The starting design is a 72-residue minibinder that lays two helices across a largely helical surface of its target, a plant XMAP215/Dis1/CLASP TOG domain-containing protein. The structures and binding changes described here are all computed predictions, not laboratory observations.

Target sequence: MHFCLKKTCFIFERMSKIMKEHKNPKVLSEGLLWMVSAVDDFGVAHLKLKDVIDFCKDTGLQSSAAATRNATIKLIGASHKFVGPDIKAFLSDVKPALLSAVEAECEKNPFEVHVHTDR

Starting design: QEEELEEEEEEEESGSGGSSRERRLQRRFVRLLRRLKRVLRRIIRNPGDEKLIEELYELMEEIVDLVQSLNQ

Folding the sequences together gives this model.
């Protein structure tokens, strides 16, 4: 039974909501770095990946703050470890300069062919 | 011996520094985020522990309240 997964799934949705409504840029950048850390530790099975990538494209990569854009790139890269090259299907509308940075970050996070759940 | 006591909190005595309050709230936000990840890790490792789920909800509400304070 996956009750734990359902109960934790709302956290990423709740976090993205408060991060979109922020006026303090530190909230957005630190929230994104937290999501990176969570993906690194727990993988992407506990979240709706499309929603996370859409948040990255619509909010994180559009930020005028370099810290926020960099944290967003790290989040996409951390997700690549678990999704692999299929993540490119979600990035087709990303601007070339940002796409280059995203691709470089994905190279730092090589796809793990045999992903383990740390339980 | 140096007088390092004034380095602790004396710069906040002016009471006019919104940036000082903001920096404190930002640090608290980071600390709460670290706790959030720790609680999530424990829940994943102990999925039947309902006290951890309650802790998660309470912590999330504390984070929301803090973000609202930062947005003022």
């Amino acid at each position: 039974m996956h009750f734990c997964l359902k109960k934790t799934c709302f956290i990423f949705e709740r976090m993205s909501k408060i991060m979109k409504e922020h006026k303090n840029p530190k909230v957005l950048s630190e929230g994104l770095l937290w999501m990176v850390s969570a993906v690194d530790d727990f993988g992407v099975a506990h979240l709706k990946l499309k929603d996370v990538i859409d948040f990255c494209k619509d909010t994180g990569l559009q930020s005028s703050a370099a810290a926020t854009r960099n944290a967003t790139i790290k989040l996409i890269g951390a997700s690549h470890k678990f999704v692999g090259p299929d993540i490119k299907a979600f990035l087709s509308d990303v601007k070339p300069a940002l796409l280059s940075a995203v691709e470089a970050e994905c190279e730092k996070n090589p796809f793990e062919v045999h992903v383990h759940t740390d339980r | 011996q140096e007088e390092e006591l004034e380095e602790e909190e004396e710069e906040e005595e002016s009471g006019s520094g919104g940036s000082s309050r903001e920096r404190r709230l930002q640090r608290r936000f980071v600390r709460l985020l670290r706790r959030l990840k720790r609680v999530l890790r424990r829940i994943i490792r102990n999925p039947g522990d309902e006290k951890l789920i309650e802790e998660l909800y309470e912590l999330m509400e504390e984070i929301v309240d803090l973000v609202q304070s930062l947005n003022q």

The binder's first helix runs F29, L33, L36, L40 and I44 along a mostly hydrophobic strip that includes the target's V27, W34 and F42, while its K37 and R41 form salt bridges with target D41. The second helix covers target F10, I11, R14, M15 and I18. Each mutant below makes two swaps in the running best of the binder.

The first mutant is F29L/L56I. F29 rests against target V27 and E30, and L56 against target F10 and I11. It scores far below the starting design. L29 no longer reaches E30 and I56 loses F10, so thinner packing on both helices is the likely cost.

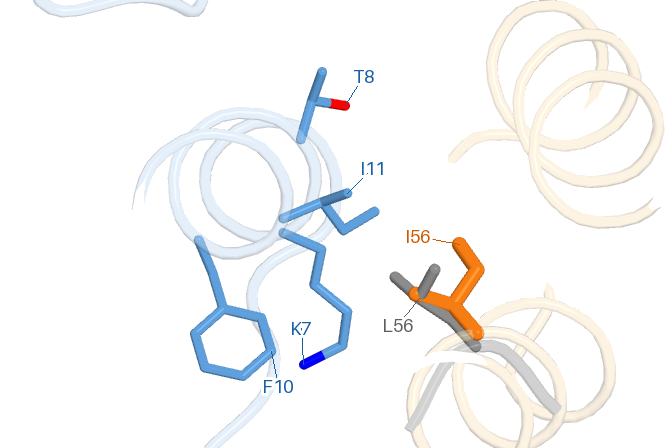
L56I beside target K7, T8, F10 and I11, with the old side chain gray, the new one orange and target residues blue. Throughout, dashed lines are the polar contacts of just the one model drawn; only those that persist from model to model count as bonds in the text.

R45H/N71S changes R45, which has no lasting target contact, and N71, which touches target H22 and hydrogen-bonds to the backbone of target E21 and K23. The mutant scores level with the start and is set aside. H45 stays clear, and S71 hydrogen-bonds to H22, apparently trading one polar contact for another.

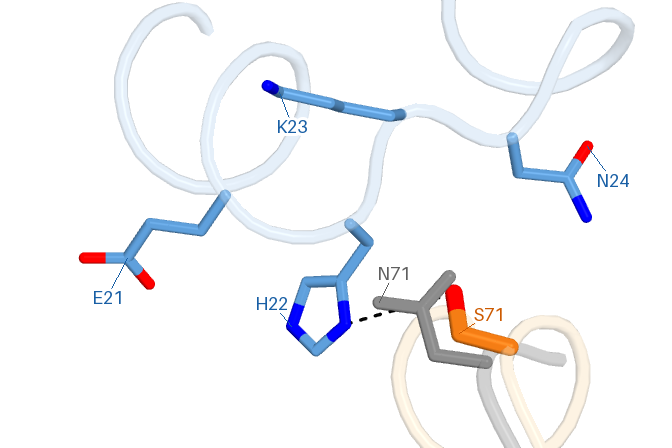
N71S near target E21, H22, K23 and N24.

V64S/N71P revisits N71 and its hydrogen bonds, along with V64, which only grazes target R14 and I18. This one scores above the start and becomes the running best. S64 hydrogen-bonds to R14, the backbone of P71 bonds to target N24, and binder Q72 settles against target H22. The hydroxyl may suit its charged neighbor, and proline may steady the tail, but their shares cannot be separated.

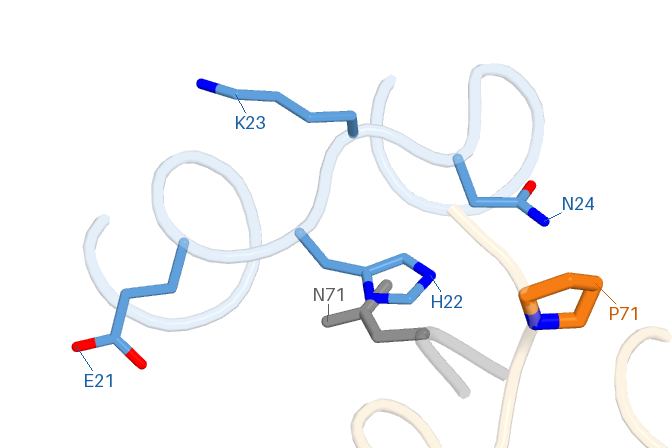
N71P with target E21, H22, K23 and N24.

In Q26E/I44M, the outgoing glutamine leans on target K26 and the isoleucine on target F42 and H46. The pair scores below the running best. Both replacements keep the same partners, and E26 forms no salt bridge with the lysine, so the contacts leave the drop unexplained.

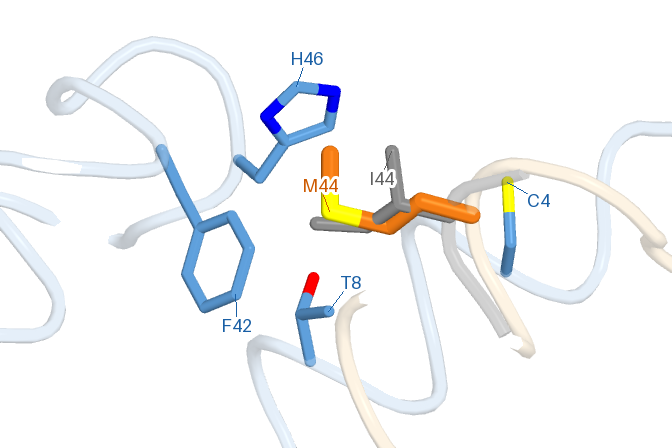
I44M among target C4, T8, F42 and H46.

I43M/L70S replaces I43, which touches target C4, and L70, which brushes target H22, N24 and V27. It scores below the running best. M43 shifts to target K7 and T8, and S70 makes a backbone hydrogen bond with H22. Binder Y57 and S64 lose their hydrogen bonds to target K7 and R14, which may outweigh the gains.

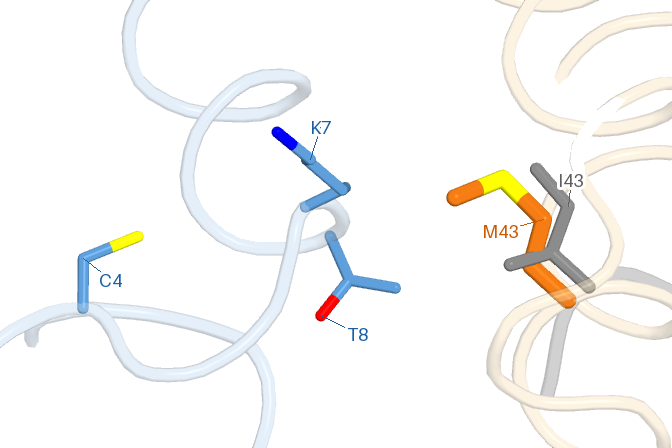
I43M beside target C4, K7 and T8.

P47L/E61G alters P47, a loop residue against target C4, and E61, now only lightly touching target R14. The result falls below the running best. L47 meets target F3 instead, G61 touches nothing, and the bond from binder S64 to R14 disappears. Losing a loop proline and putting glycine in a helix could both loosen the binder.

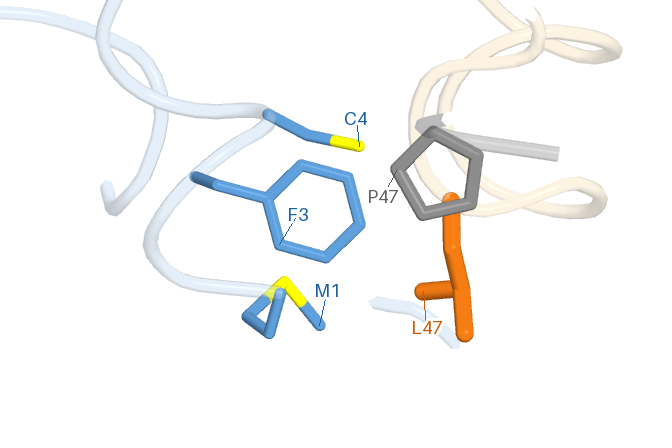
P47L near target M1, F3 and C4.

E22I/F29V removes E22's hydrogen bond to target N24 and the F29 ring from target V27 and E30. This mutant scores far below the running best. Neither new side chain holds a target contact. Valine is probably too short to span the gap that phenylalanine fills.

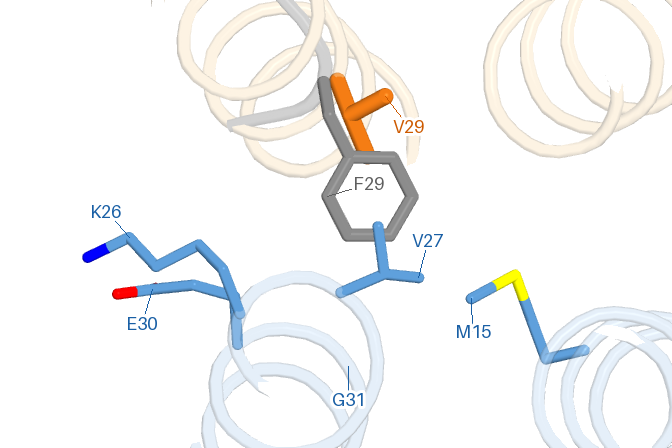
F29V facing target M15, K26, V27, E30 and G31.

Next comes L33I/P47R. L33 nestles among target M15, E30 and W34, with a backbone hydrogen bond to W34, while P47 sits on target C4. The score lands far below the running best. I33 loses E30 and the hydrogen bond, R47 moves to target M1, and binder K37 loses its bond to target S37. Isoleucine branches close to the backbone and may seat this helix poorly.

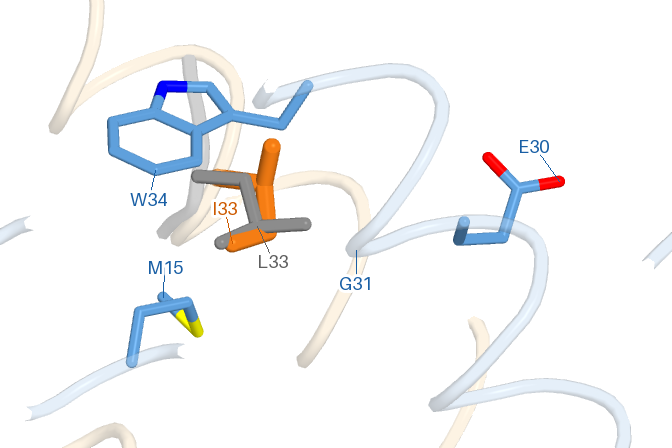
L33I with target M15, E30, G31 and W34.

I53F/L56A changes neighbors on the second helix, where I53 touches target K7 and L56 touches target I11. It scores above the running best and takes its place, keeping S64 and P71. F53 spreads over target K7, F10 and I11, A56 still reaches I11, and binder L40 gains target F12. The ring offers a broad nonpolar face, and the small alanine plausibly makes room for it, though neither swap is tested alone.

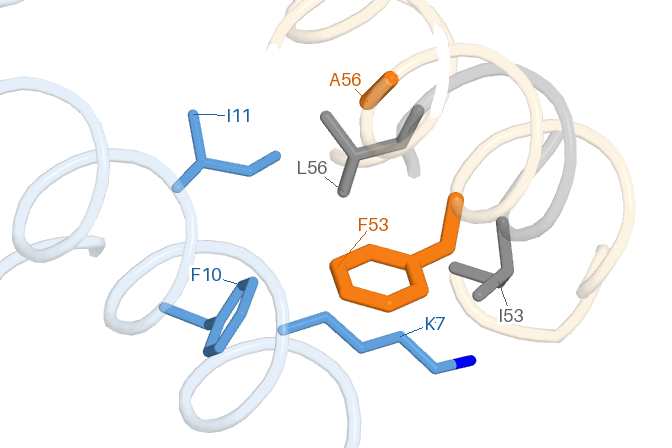
I53F and L56A against target K7, F10 and I11.

Y57L/E62Q replaces Y57, which lies against target F10, and E62, which makes no regular contact. The score is about even with the running best, which stays. L57 still meets F10 and Q62 remains free, suggesting that position 57 can do without an aromatic ring.

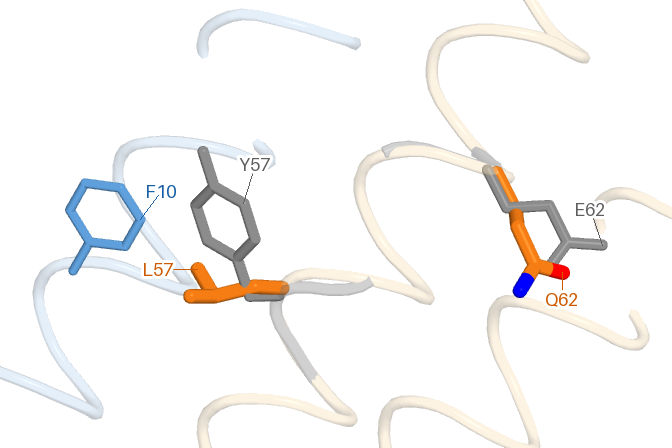
Y57L and E62Q, shown with target F10.

L33K/V67A targets two hydrophobic residues: L33 on target E30 and W34, and V67 on target I18, H22 and V27. It scores far below the running best. The complex cannot be placed reliably, so new contacts are unknown. Burying a charge beside W34 while shrinking another nonpolar contact would plausibly disrupt the fit.

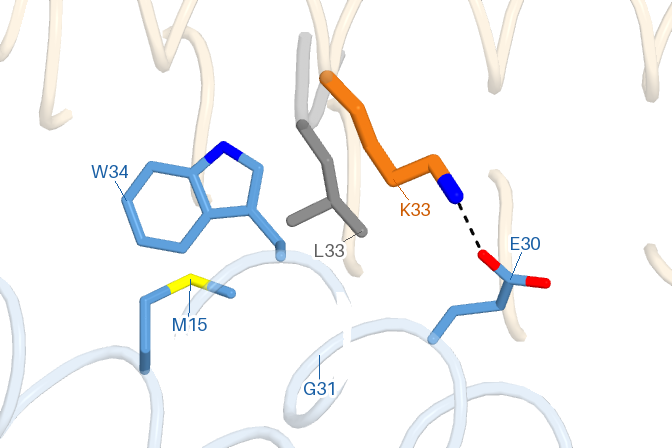
L33K with target M15, E30, G31 and W34.

With F29S/A56F, one phenylalanine leaves target V27 and E30 while another replaces the alanine beside target I11. The mutant comes in far below the running best. S29 loses touch with the target. F56 keeps I11, but binder F53 loses target F10, perhaps through crowding. As with leucine and valine, a smaller residue at 29 accompanies a large drop.

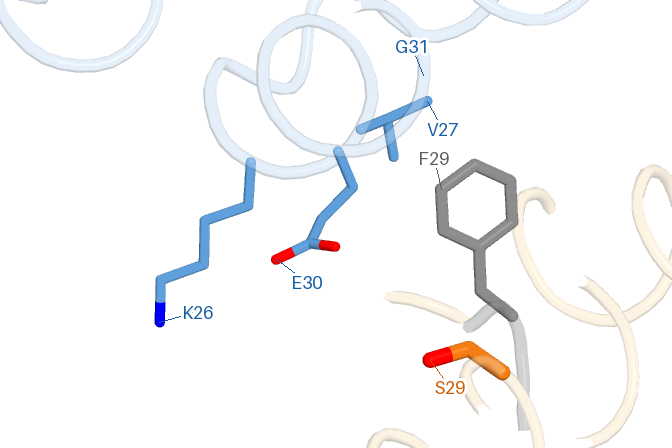
F29S opposite target K26, V27, E30 and G31.

E22A/M60V changes E22, by now only skimming target N24, and M60, which spans target F10, I11, R14 and M15. This scores below the running best. A22 makes no contact and V60 gives up F10. Methionine's long, flexible chain probably fills this patch more completely.

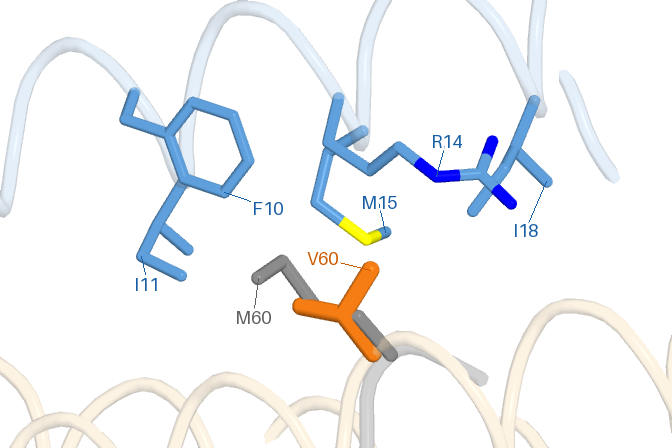
M60V among target F10, I11, R14, M15 and I18.

L40N/F53E puts polar groups in place of L40, set among target T8, F12, W34 and F42, and F53, on target K7, F10 and I11. It scores far below the running best. N40 retains only F42. E53 touches target F3 and forms a salt bridge with K7 but leaves F10 and I11. The ion pair seems a poor return for so much hydrophobic packing.

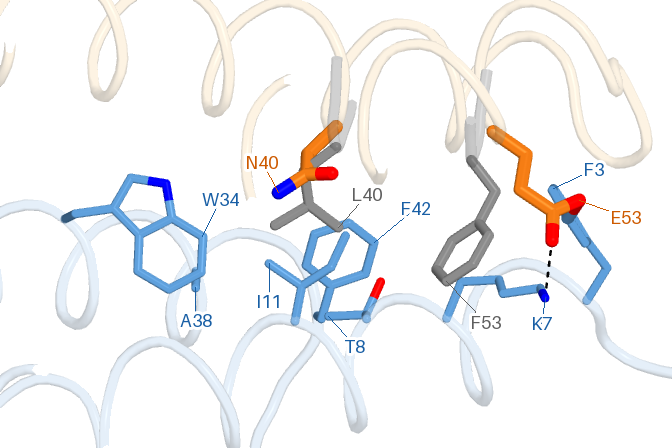
L40N and F53E with target F3, K7, T8, I11, W34, A38 and F42.

Q68A/Q72N concerns the binder's far end, where Q68 has no firm partner and Q72 rests on target K23. The mutant scores on a par with the running best and is not kept. A68 grazes target H22, and N72 brushes H22, K23 and N24. These peripheral side chains appear to matter little.

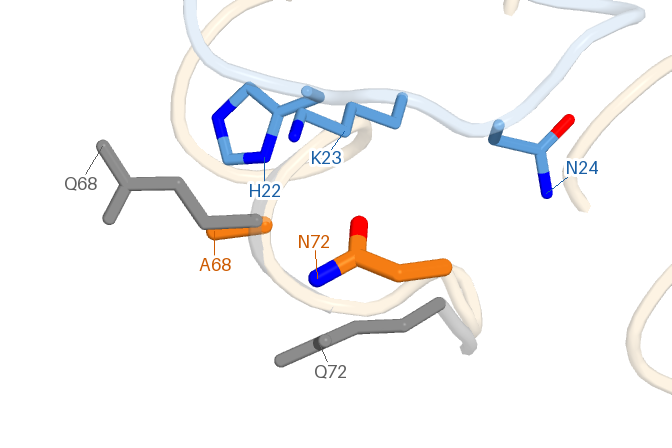
Q68A and Q72N near target H22, K23 and N24.

In R41L/I43V, the old arginine pairs with target D41 and lies against target F42, while the isoleucine just skirts target C4, T8 and I11. The score drops below the running best. L41 keeps F42 but cannot form the salt bridge, a likely cost, and V43 falls out of contact.

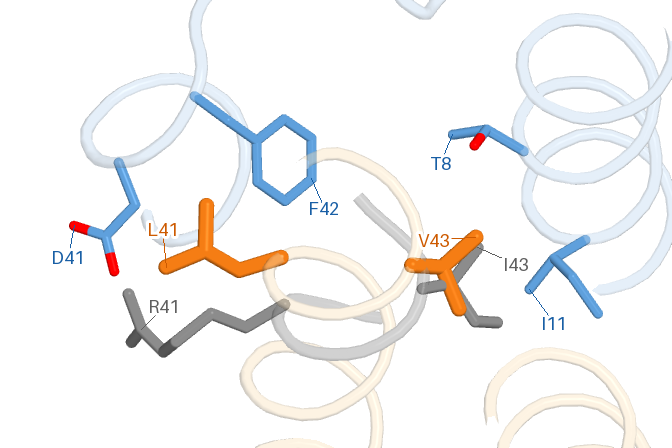
R41L and I43V with target T8, I11, D41 and F42.

E22L/A56E swaps E22, lightly touching target N24, and A56, beside target I11. It scores below the running best. L22 finds no partner. E56 keeps I11 and forms a salt bridge with target R14, yet binder F53 loses target F10, as it does alongside F56. A larger neighbor may displace the ring, though losing E22 could also contribute.

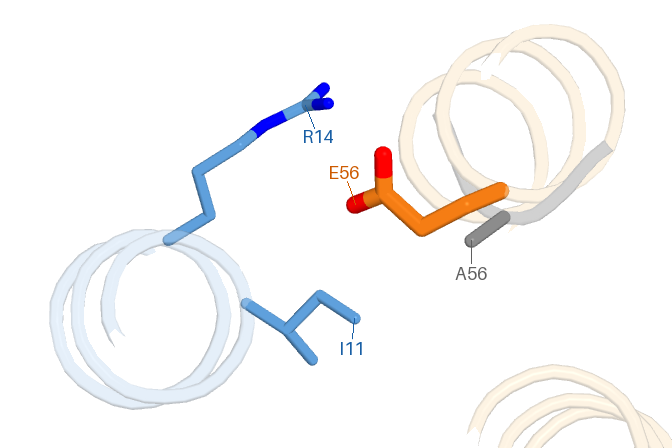
A56E beside target I11 and R14.

The best design overall carries I53F/L56A/V64S/N71P. It scores above the start, and its interface is predicted with confidence. In this final model, S64 lies against target I18 rather than hydrogen-bonding to R14.

Final design: QEEELEEEEEEEESGSGGSSRERRLQRRFVRLLRRLKRVLRRIIRNPGDEKLFEEAYELMEEISDLVQSLPQ

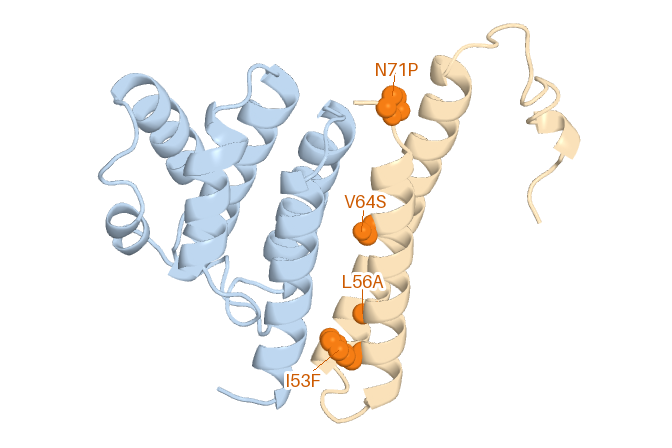
The final complex, with the target pale blue, the binder pale orange and the changed side chains as orange spheres.

The predictions favor a hydrophobic core with charged partners at its rim, although the paired swaps make individual roles inferences. On the binder's first helix, they favor phenylalanine at 29 for target V27 and E30, leucine at 33 and 40 around target W34, and K37 and R41 beside target D41. On the second, they favor an aromatic at 53 with a small residue at 56 over target F10 and I11, a long nonpolar chain at 60, and valine at 67. Serine at 64 with proline at 71 also does well, while positions 45, 57, 62, 68 and 72 tolerate the changes tried. For predicted binding, avoid shrinking 29, putting polar groups at 33 or 40, crowding F53, or giving up hydrophobic packing to gain a salt bridge.